# Side-chain choices in a minibinder for phage head completion protein GPL

A methionine projects from a helical face of the phage head completion protein (GPL) of Enterobacterales, and both helices of the 63-residue starting binder rested against it. The face continues through a largely nonpolar stretch, with acidic residues around its edges. All structures and outcomes described here were computed, and no affinity was measured.

Target sequence: MFDGKSIDYQQTTLQNDGFWPDIDAGDFERARTIPPVIDHGVVINALLTAIAELNMSLTATQTRYREAGYNTADAVPGPAAIDAVRRDGAPRRTHLTALYIKALYARAKADLLPEFATIGRRDAHPGQEAPDVRRGLLAESAMALRAIMQRPRCSVSLID

Starting binder: SIEEIRRQIRNIRRMLRMMRKIRRERGDSDGHADEMAERFIRRMKRLLQRLRQMLRMLEEAAS

Folding the sequences together gives this model.
């Protein structure tokens, strides 16, 4: 009954801007294996900061989708079917939302890495391993962000 | 564009309200989390100020 660890992920939903999906902080904690001992407010701050940064970077992208008639990221068709179920199920879900979540989660976790160092379990060589992990997370976020910006129109305006 | 900036302003205001609500609901959060929240709020307020200035300039240019 109490022998297994009960993971106490927070039950907090962060409202986004109406186009990008609302973010469940508990889903983030589970997906990215955030140590449960990290203060829930610290996790929330990392997520909100990443949302603000990503959404500012994606201002032009969002505008183009809205001008094309899409009011949410979930409404934007993908270059390939992400959701193979076309009947009986959810409408076709775009790849766009998945890319946003990937970019967001990676960026937020990168911001939380210093908090991991204060836990005391992972710091045999915290300086060496933490920079490599951080670079990997930031690269993951940048790759997903770039993929978002290159979708359905040609990769960029012809000027850039 | 003007519509773009107005949308950004609305969204930043929403994020500020959400951060403040979360801080109230947690009440006695630890000082580190409070400090990070204050830093976020200051950053968003500065951004909001710059966006309001940018909006004013664009509206004047369009008149």
């Amino acid at each position: 009954m109490f022998d297994g660890k009960s993971i106490d992920y927070q039950q907090t939903t962060l409202q986004n801007d109406g186009f990008w999906p609302d973010i469940d902080a508990g889903d983030f904690e589970r997906a990215r294996t955030i140590p449960p001992v990290i203060d829930h407010g610290v996790v929330i701050n990392a997520l909100l900061t990443a949302i603000a940064e990503l959404n500012m970077s994606l201002t032009a992208t969002q505008t183009r989708y809205r001008e094309a008639g899409y009011n949410t990221a979930d409404a934007v068709p993908g270059p390939a079917a992400i959701d193979a179920v076309r009947r009986d199920g959810a409408p076709r879900r775009t790849h766009l939302t998945a890319l946003y979540i990937k970019a967001l989660y990676a960026r937020a976790k990168a911001d939380l890495l210093p908090e991991f160092a204060t836990i005391g379990r992972r710091d045999a060589h915290p300086g060496q391993e933490a920079p490599d992990v951080r670079r990997g997370l930031l690269a993951e976020s940048a790759m997903a962000l770039r993929a978002i910006m290159q979708r359905p129109r040609c990769s960029v305006s012809l000027i850039d | 564009s003007i519509e773009e900036i107005r949308r950004q302003i609305r969204n930043i205001r929403r994020m500020l309200r959400m951060m403040r609500k979360i801080r109230r609901e947690r009440g006695d959060s630890d000082g580190h989390a409070d400090e990070m929240a204050e830093r976020f709020i200051r950053r968003m307020k500065r951004l909001l100020q710059r966006l309001r200035q940018m909006l004013r300039m664009l509206e004047e240019a369009a008149s």

Each variant was made from the best design up to that point, called the parent sequence, and compared with it. Substitutions always refer to the binder.

## 1. E4R + R26D + R43F

Binder Glu4 hydrogen-bonded to target Thr63, while binder Arg26 and Arg43 formed salt bridges with target Asp39 and Glu53, respectively. Predicted affinity fell sharply, and the starting design was retained. The variant could not be placed reliably on the target. Removing both salt bridges and putting an acid near Asp39 were plausible costs, but neither could be separated from the change at position 4.

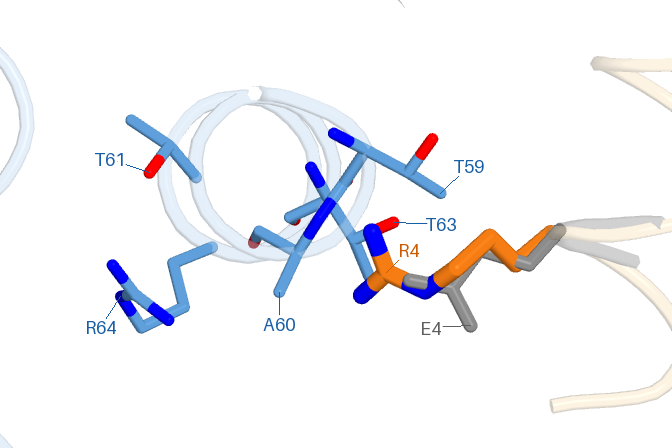
E4R near target Thr59 and Thr63, with the variant laid onto the parent's pose, the old side chain gray, the new one orange and target residues blue. Each close-up shows one of several predicted models, with close polar atoms joined by dashes; the description keeps to bonds found in a majority of the models.

## 2. R14N + H32F + M36I

Binder Arg14 grazed the target loop from Gln15 to Asp17, His32 hydrogen-bonded to target Glu115, and Met36 lay against target Val42 and Asn45. The variant scored far below the parent sequence and was dropped. With no dependable binding mode, there were no contacts to show which substitution was responsible.

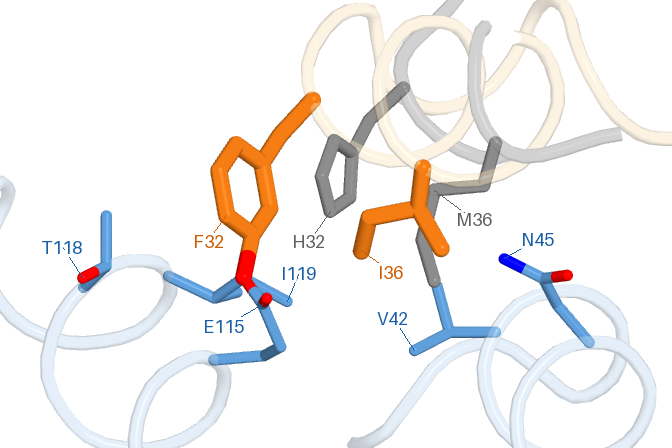
M36I and H32F beside target Val42, Asn45 and Glu115.

## 3. Q8L + I22V + M36R

Binder Gln8 touched target Met56 and hydrogen-bonded to Thr59, Ile22 met target Ile44, and Met36 covered target Val42 and Asn45. Predicted affinity rose, and all three substitutions were carried forward.

Leu8 and Val22 kept the contacts with Met56 and Ile44. Arg36 preserved the methionine's packing and backbone hydrogen bond, while adding a further hydrogen bond to Asn45 and salt bridges to target Asp111 and Glu115. Arginine's long aliphatic stem and charged tip seemed well matched to a nonpolar patch bordered by acids, although the gain belonged to the combination.

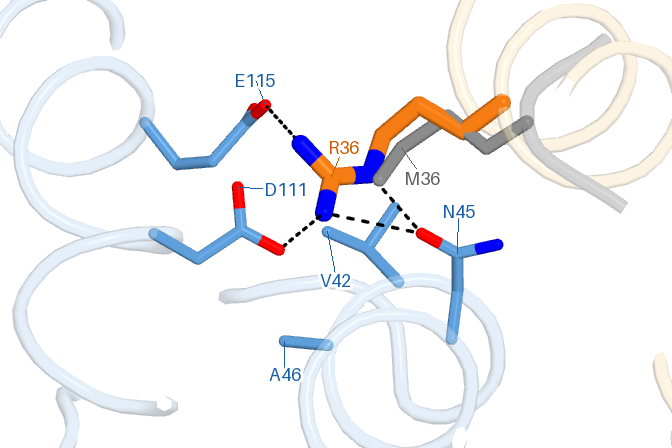
M36R among target Val42, Asn45, Asp111 and Glu115.

## 4. F40T + L47Q

On the binder's second helix, Phe40 rested on target Leu48 and Thr49, and Leu47 on target Met56. Predicted affinity was essentially unchanged, so the parent sequence stayed.

The binder shifted, with Thr40 touching Thr49 and hydrogen-bonding to target Glu53. Gln47 found no lasting partner and binder Leu8 left Met56, but binder Met19 and Val22 gained contacts with target Thr49 and Asn45, respectively. The new interactions may have offset the lost hydrophobic packing.

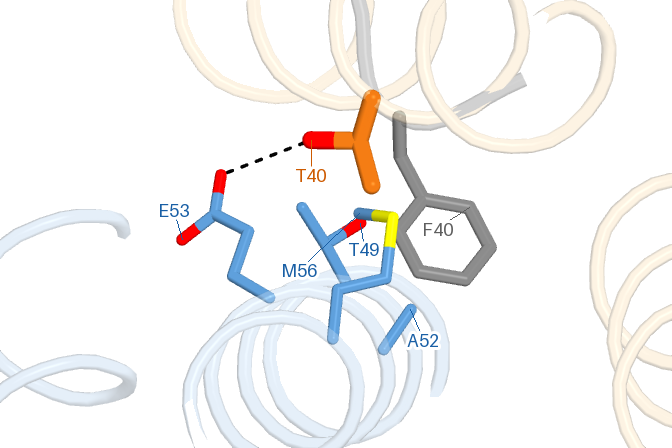
F40T near target Thr49 and Glu53, with the old binder laid onto the new pose.

## 5. E4N + D28G

Binder Glu4 lay against target Thr59 and Thr63, hydrogen-bonding to the latter, whereas Asp28 had no persistent target contact. This pair scored far below the parent sequence and was discarded. No trustworthy pose emerged. Asparagine may have been too short to stand in for glutamate, or glycine may have loosened the end of the first helix.

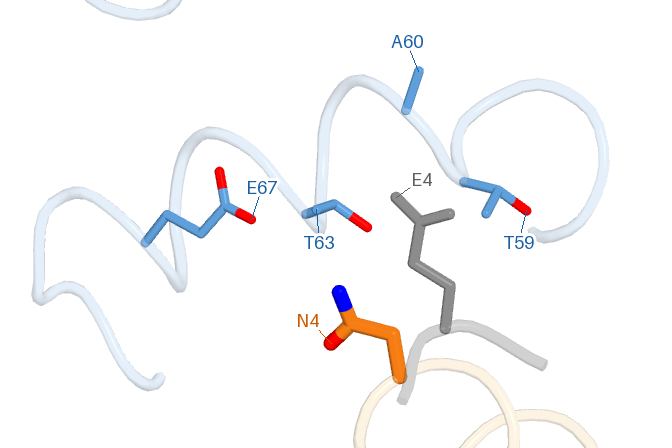
E4N beside target Thr59, Ala60 and Thr63.

## 6. R26T

In the current parent sequence, Arg26 no longer formed its original salt bridge and only brushed target His40. The variant scored about level and was not adopted. Thr26 made glancing contact with target Asp39 and Gly41, suggesting that one marginal interaction had replaced another.

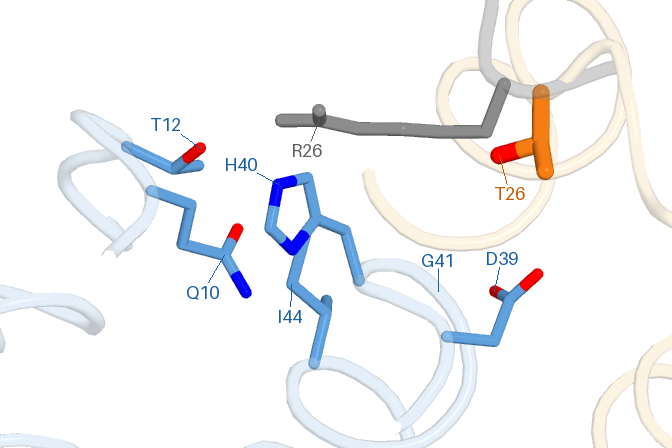
R26T near target Asp39, His40 and Gly41.

## 7. F40V

The ring of binder Phe40 spanned target Leu48 and Thr49. With valine in its place, predicted affinity fell steeply, and phenylalanine was kept.

Val40 touched target Asn45 instead, and binder Arg36 lost its hydrogen bonds to that residue. Gains elsewhere, including binder Leu51 against target Met56, did not compensate. Valine probably gave up the ring's coverage without offering the hydrogen bond that the similarly sized threonine had made in variant 4.

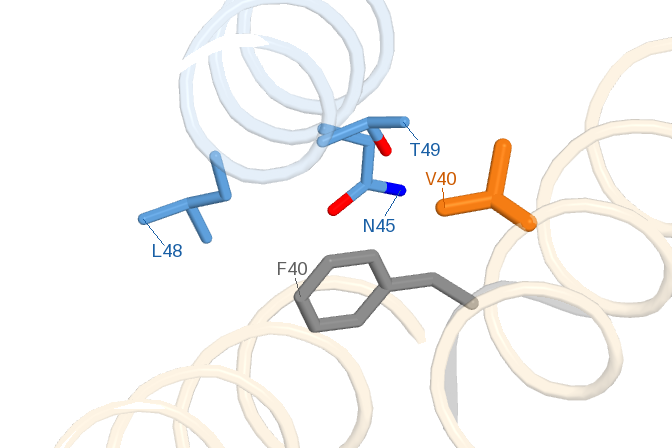
F40V with target Asn45, Leu48 and Thr49.

## 8. L47V

Binder Leu47 sat against target Met56. Shortening it to valine gave a variant that scored above the parent sequence and replaced it. Val47 still touched Met56, so the contacts did not explain the gain. A more compact side chain may simply have fitted more comfortably.

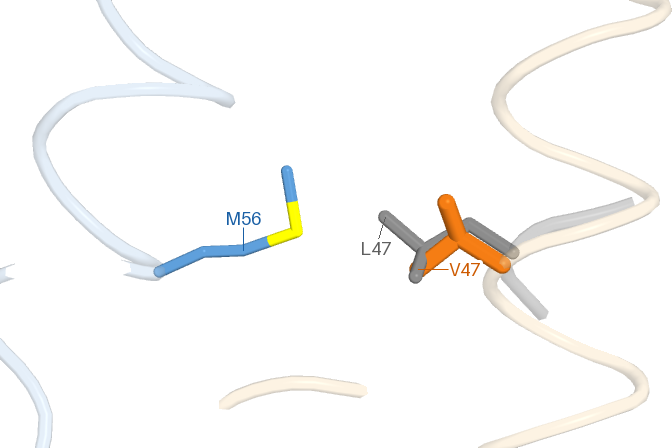
L47V next to target Met56.

## 9. M18W + A33R

Binder Met18 contacted target Leu14 and Leu48, while Ala33 lay just within reach of target Val42. Predicted affinity fell a long way, and neither substitution was kept. The variant had no convincing placement. Both replacements added considerable bulk, so crowding at either site was a possible cause.

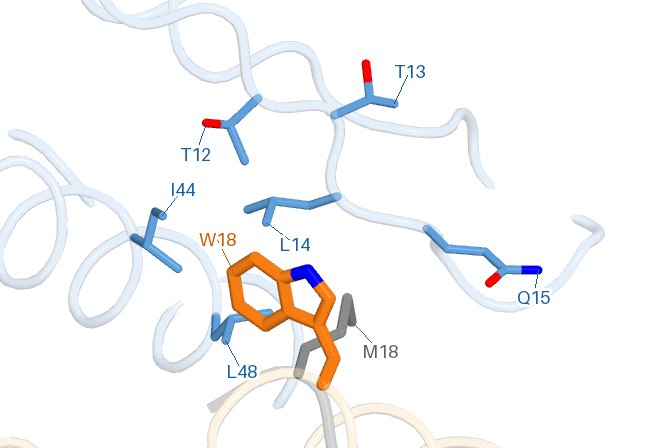
M18W near target Leu14, Ile44 and Leu48, with the variant superposed on the parent's pose.

## 10. R7E + H32R

Binder Arg7 leaned on target Arg66 despite their like charges, and His32 hydrogen-bonded to target Glu115. The variant scored far below the parent sequence and was set aside. Although both substitutions offered charges opposite to those of their target neighbours, no reliable complex was predicted. Charge matching alone appeared to be a poor guide for at least one of these sites.

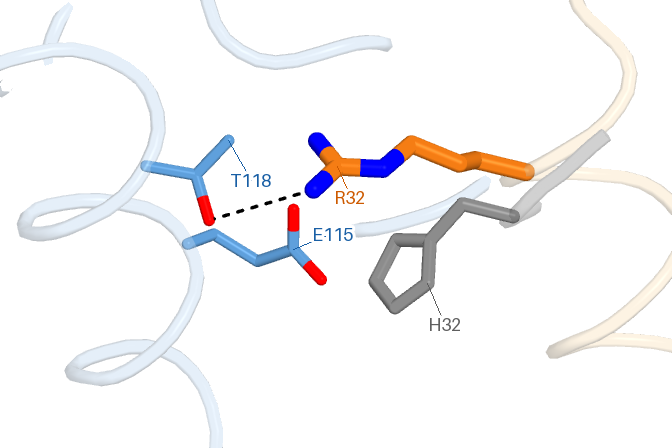
H32R beside target Glu115 and Thr118.

## 11. R26V + V47Y

Binder Arg26 now skimmed target Asp39 and Gly41, and Val47 touched target Met56. Predicted affinity fell, leaving the parent sequence in place.

Val26 remained peripheral and Tyr47 still met Met56. However, binder Leu8 lost its contact with Met56, and binder Asn11 lost a hydrogen bond to target Asn55. The larger ring may have displaced these neighbours, though a cost from Val26 could not be excluded.

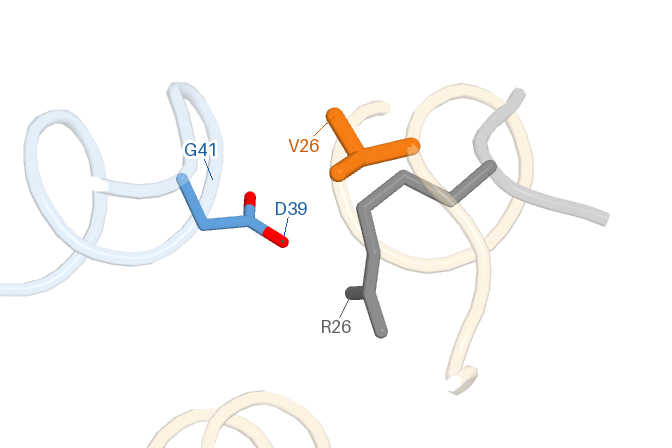
R26V near target Asp39 and Gly41.

## 12. E4S + M18L + R36K

Binder Glu4 engaged target Thr59 and Thr63, Met18 touched target Leu14 and Leu48, and Arg36 linked target Val42, Asn45, Asp111 and Glu115. The combination scored far below the parent sequence and went no further.

In a shifted pose, Ser4 and Leu18 scarcely reached the target. Lys36 bonded to Asp111 but lost arginine's other partners, perhaps because its compact amino group could not span them as a guanidinium had. Any of these losses could have contributed.

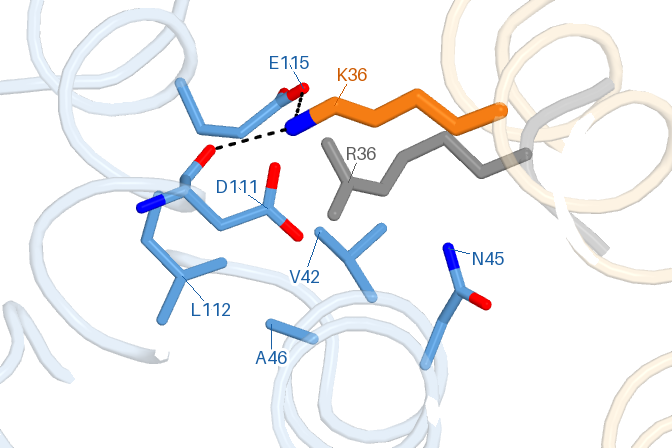
R36K among target Val42, Asn45, Asp111 and Glu115.

## 13. G27A

Gly27, near the end of the binder's first helix, made no sustained contact with the target. Predicted affinity held steady, and glycine stayed. Ala27 was also clear of the interface, which probably explained the tolerance. A hydrogen bond from binder Arg14 to the backbone of target Asn16 disappeared without evident cost.

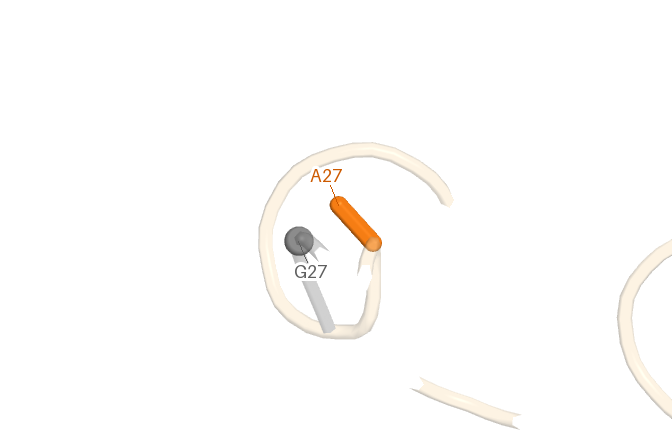
G27A, with no target residue close enough to be drawn.

## 14. E4M + R7K + N11G

Along the first helix, Glu4 hydrogen-bonded to target Thr63, Arg7 lay against target Arg66, and Asn11 touched target Asp17 while bonding to Asn55. Predicted affinity fell heavily, and the variant was rejected. Its position on the target was uncertain. Methionine and glycine lack the polar groups that made those bonds, and glycine may also have weakened the helix.

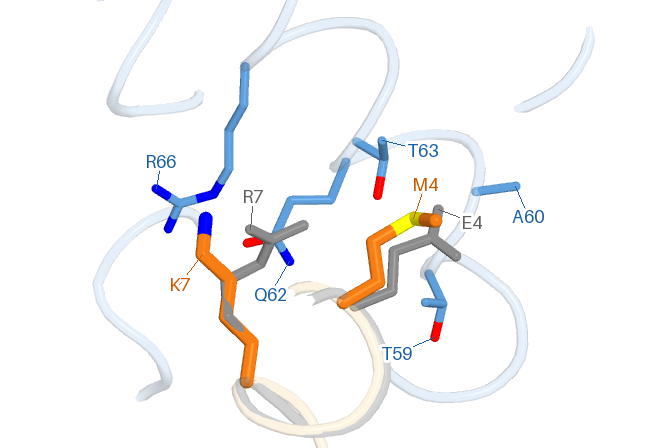
E4M and R7K near target Thr59, Thr63 and Arg66, with the variant laid onto the parent's pose.

## 15. R14Q + A33G + F40L

Binder Arg14 contacted target Gln15 and the Asn16 backbone, Ala33 brushed target Val42, and Phe40 covered target Leu48 and Thr49. The variant scored far below the parent sequence, which was retained.

Gln14 disengaged, Gly33 stayed marginal, and Leu40 settled on target Asn45, Ala46 and Thr49. The whole binder shifted, gaining some contacts but losing those of Glu4 with target Thr59 and Arg7 with target Arg66. Losing the ring may have mattered, as in variant 7, but its effect was not isolated.

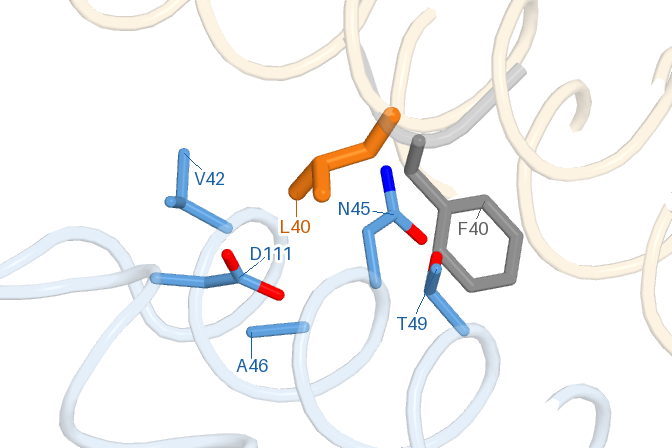
F40L near target Asn45, Ala46 and Thr49, with the old binder superposed on the new pose.

## 16. R26H + D34R

Binder Arg26 made only light contact with target Asp39 and Gly41, and Asp34 had no regular target partner. Predicted affinity rose, making this variant the new parent sequence.

His26 hydrogen-bonded to Asp39 and nestled against target His40 and Gly41, while binder Asp30 also came against Asp39. Farther away, Asn11 lost its bond to target Asn55 and Val47 left target Met56. Histidine's closer fit was the visible explanation, but Arg34, though not in contact, might have helped by making the binder more positive near an acidic surface.

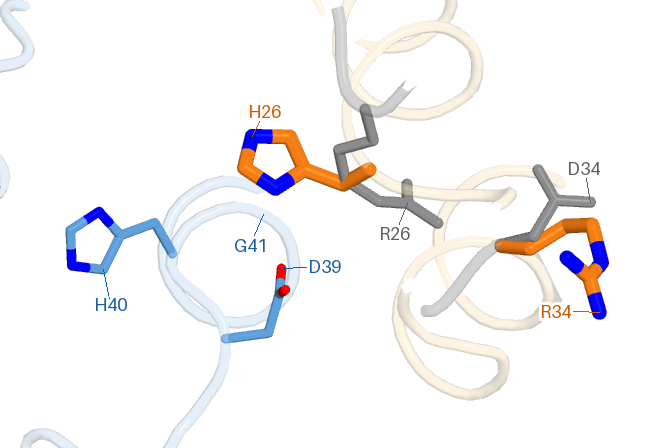
R26H and D34R with target Asp39, His40 and Gly41.

## 17. E4F

Binder Glu4 still rested on target Thr59 and Thr63 and hydrogen-bonded to the latter. This single substitution scored far below the parent sequence and was dropped. No credible pose remained. Phenylalanine could not replace the hydrogen bond, and its bulk may have suited this polar patch poorly. The result suggested that losing Glu4 had also hurt earlier combinations.

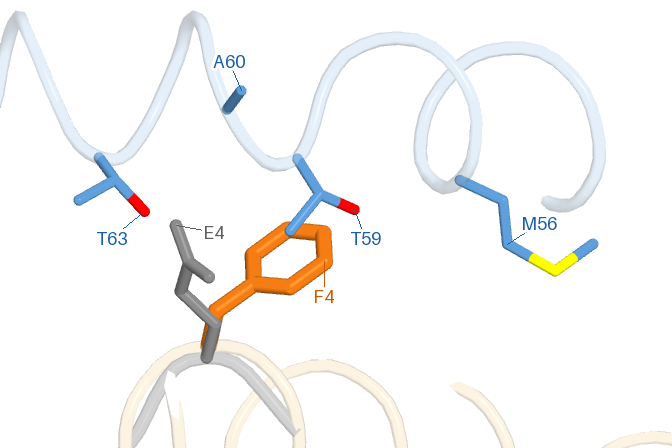
E4F near target Met56, Thr59 and Thr63, with the variant laid onto the parent's pose.

## 18. R36Q

Binder Arg36 lay across target Val42, hydrogen-bonded to Asn45 and paired with Asp111 and Glu115. With glutamine, predicted affinity fell, so arginine remained. Gln36 kept the Val42 contact and hydrogen-bonded to Glu115, but the salt bridges and Asn45 bonds were gone. This isolated change supported a role for arginine's charge and reach.

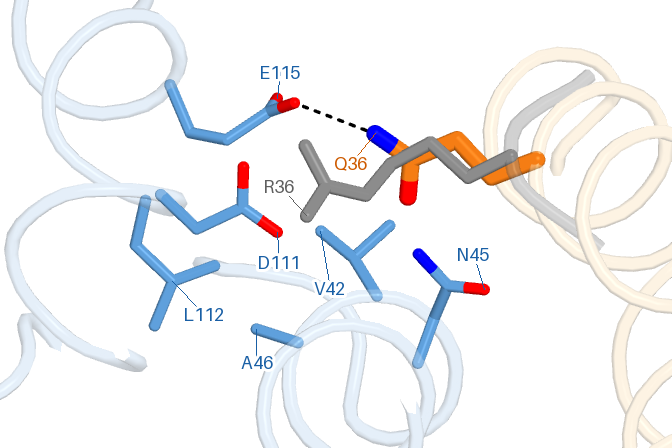
R36Q among target Val42, Asn45, Asp111 and Glu115.

## 19. H32D

Binder His32 touched and hydrogen-bonded to target Glu115. The variant scored about even with the parent sequence and was not carried forward. Asp32 met target Val42 and sat near the like-charged Glu115, while binder Arg36 gained a hydrogen bond to the backbone of target Asp111. Either the histidine's bond contributed little or the new contacts balanced its loss.

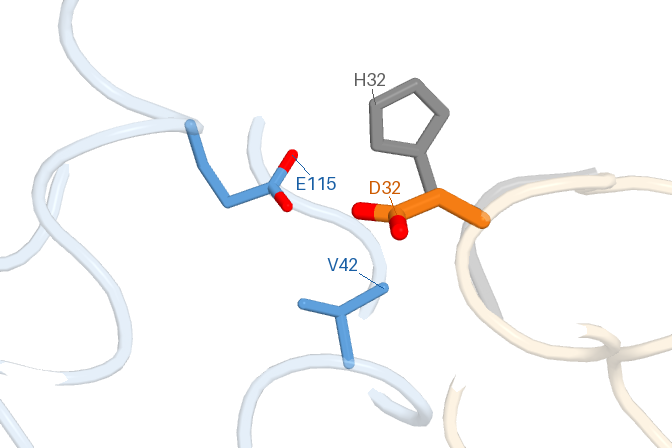
H32D beside target Val42 and Glu115.

## The final design and what the target favors

Variant 16 was the best design overall. It carried Q8L + I22V + R26H + D34R + M36R + L47V and scored far above the starting binder, with a confidently predicted interface.

Final binder: SIEEIRRLIRNIRRMLRMMRKVRREHGDSDGHARERAERFIRRMKRVLQRLRQMLRMLEEAAS

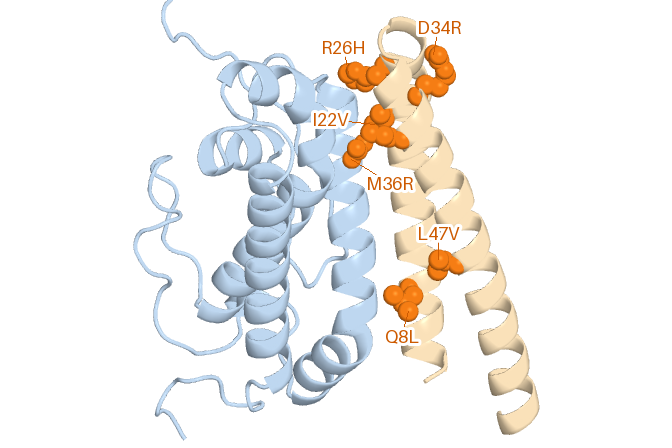
The final complex, with the target pale blue, the binder pale orange and side chains that differ from the start shown as orange spheres.

The predictions most clearly favored three binder residues: glutamate at 4 against target Thr59 and Thr63, arginine at 36 reaching target Asn45, Asp111 and Glu115, and phenylalanine at 40 over target Leu48 and Thr49. Nonpolar side chains at binder positions 15, 18, 19, 22 and 44 covered the target's Ile44, Leu48 and Ala52 strip, and binder Arg43 paired with target Glu53, although none of these was tested alone. Valine was preferred to leucine at 47, and histidine at 26, beside target Asp39, was favored together with arginine at 34.

The predictions argued against replacing Glu4, giving up arginine's reach and charge at 36, or putting a small nonpolar residue at 40. Added bulk at 18, 33 or 47 was suspect, but only on the evidence of combined substitutions. Alanine at 27 and aspartate at 32 were tolerated without a predicted gain.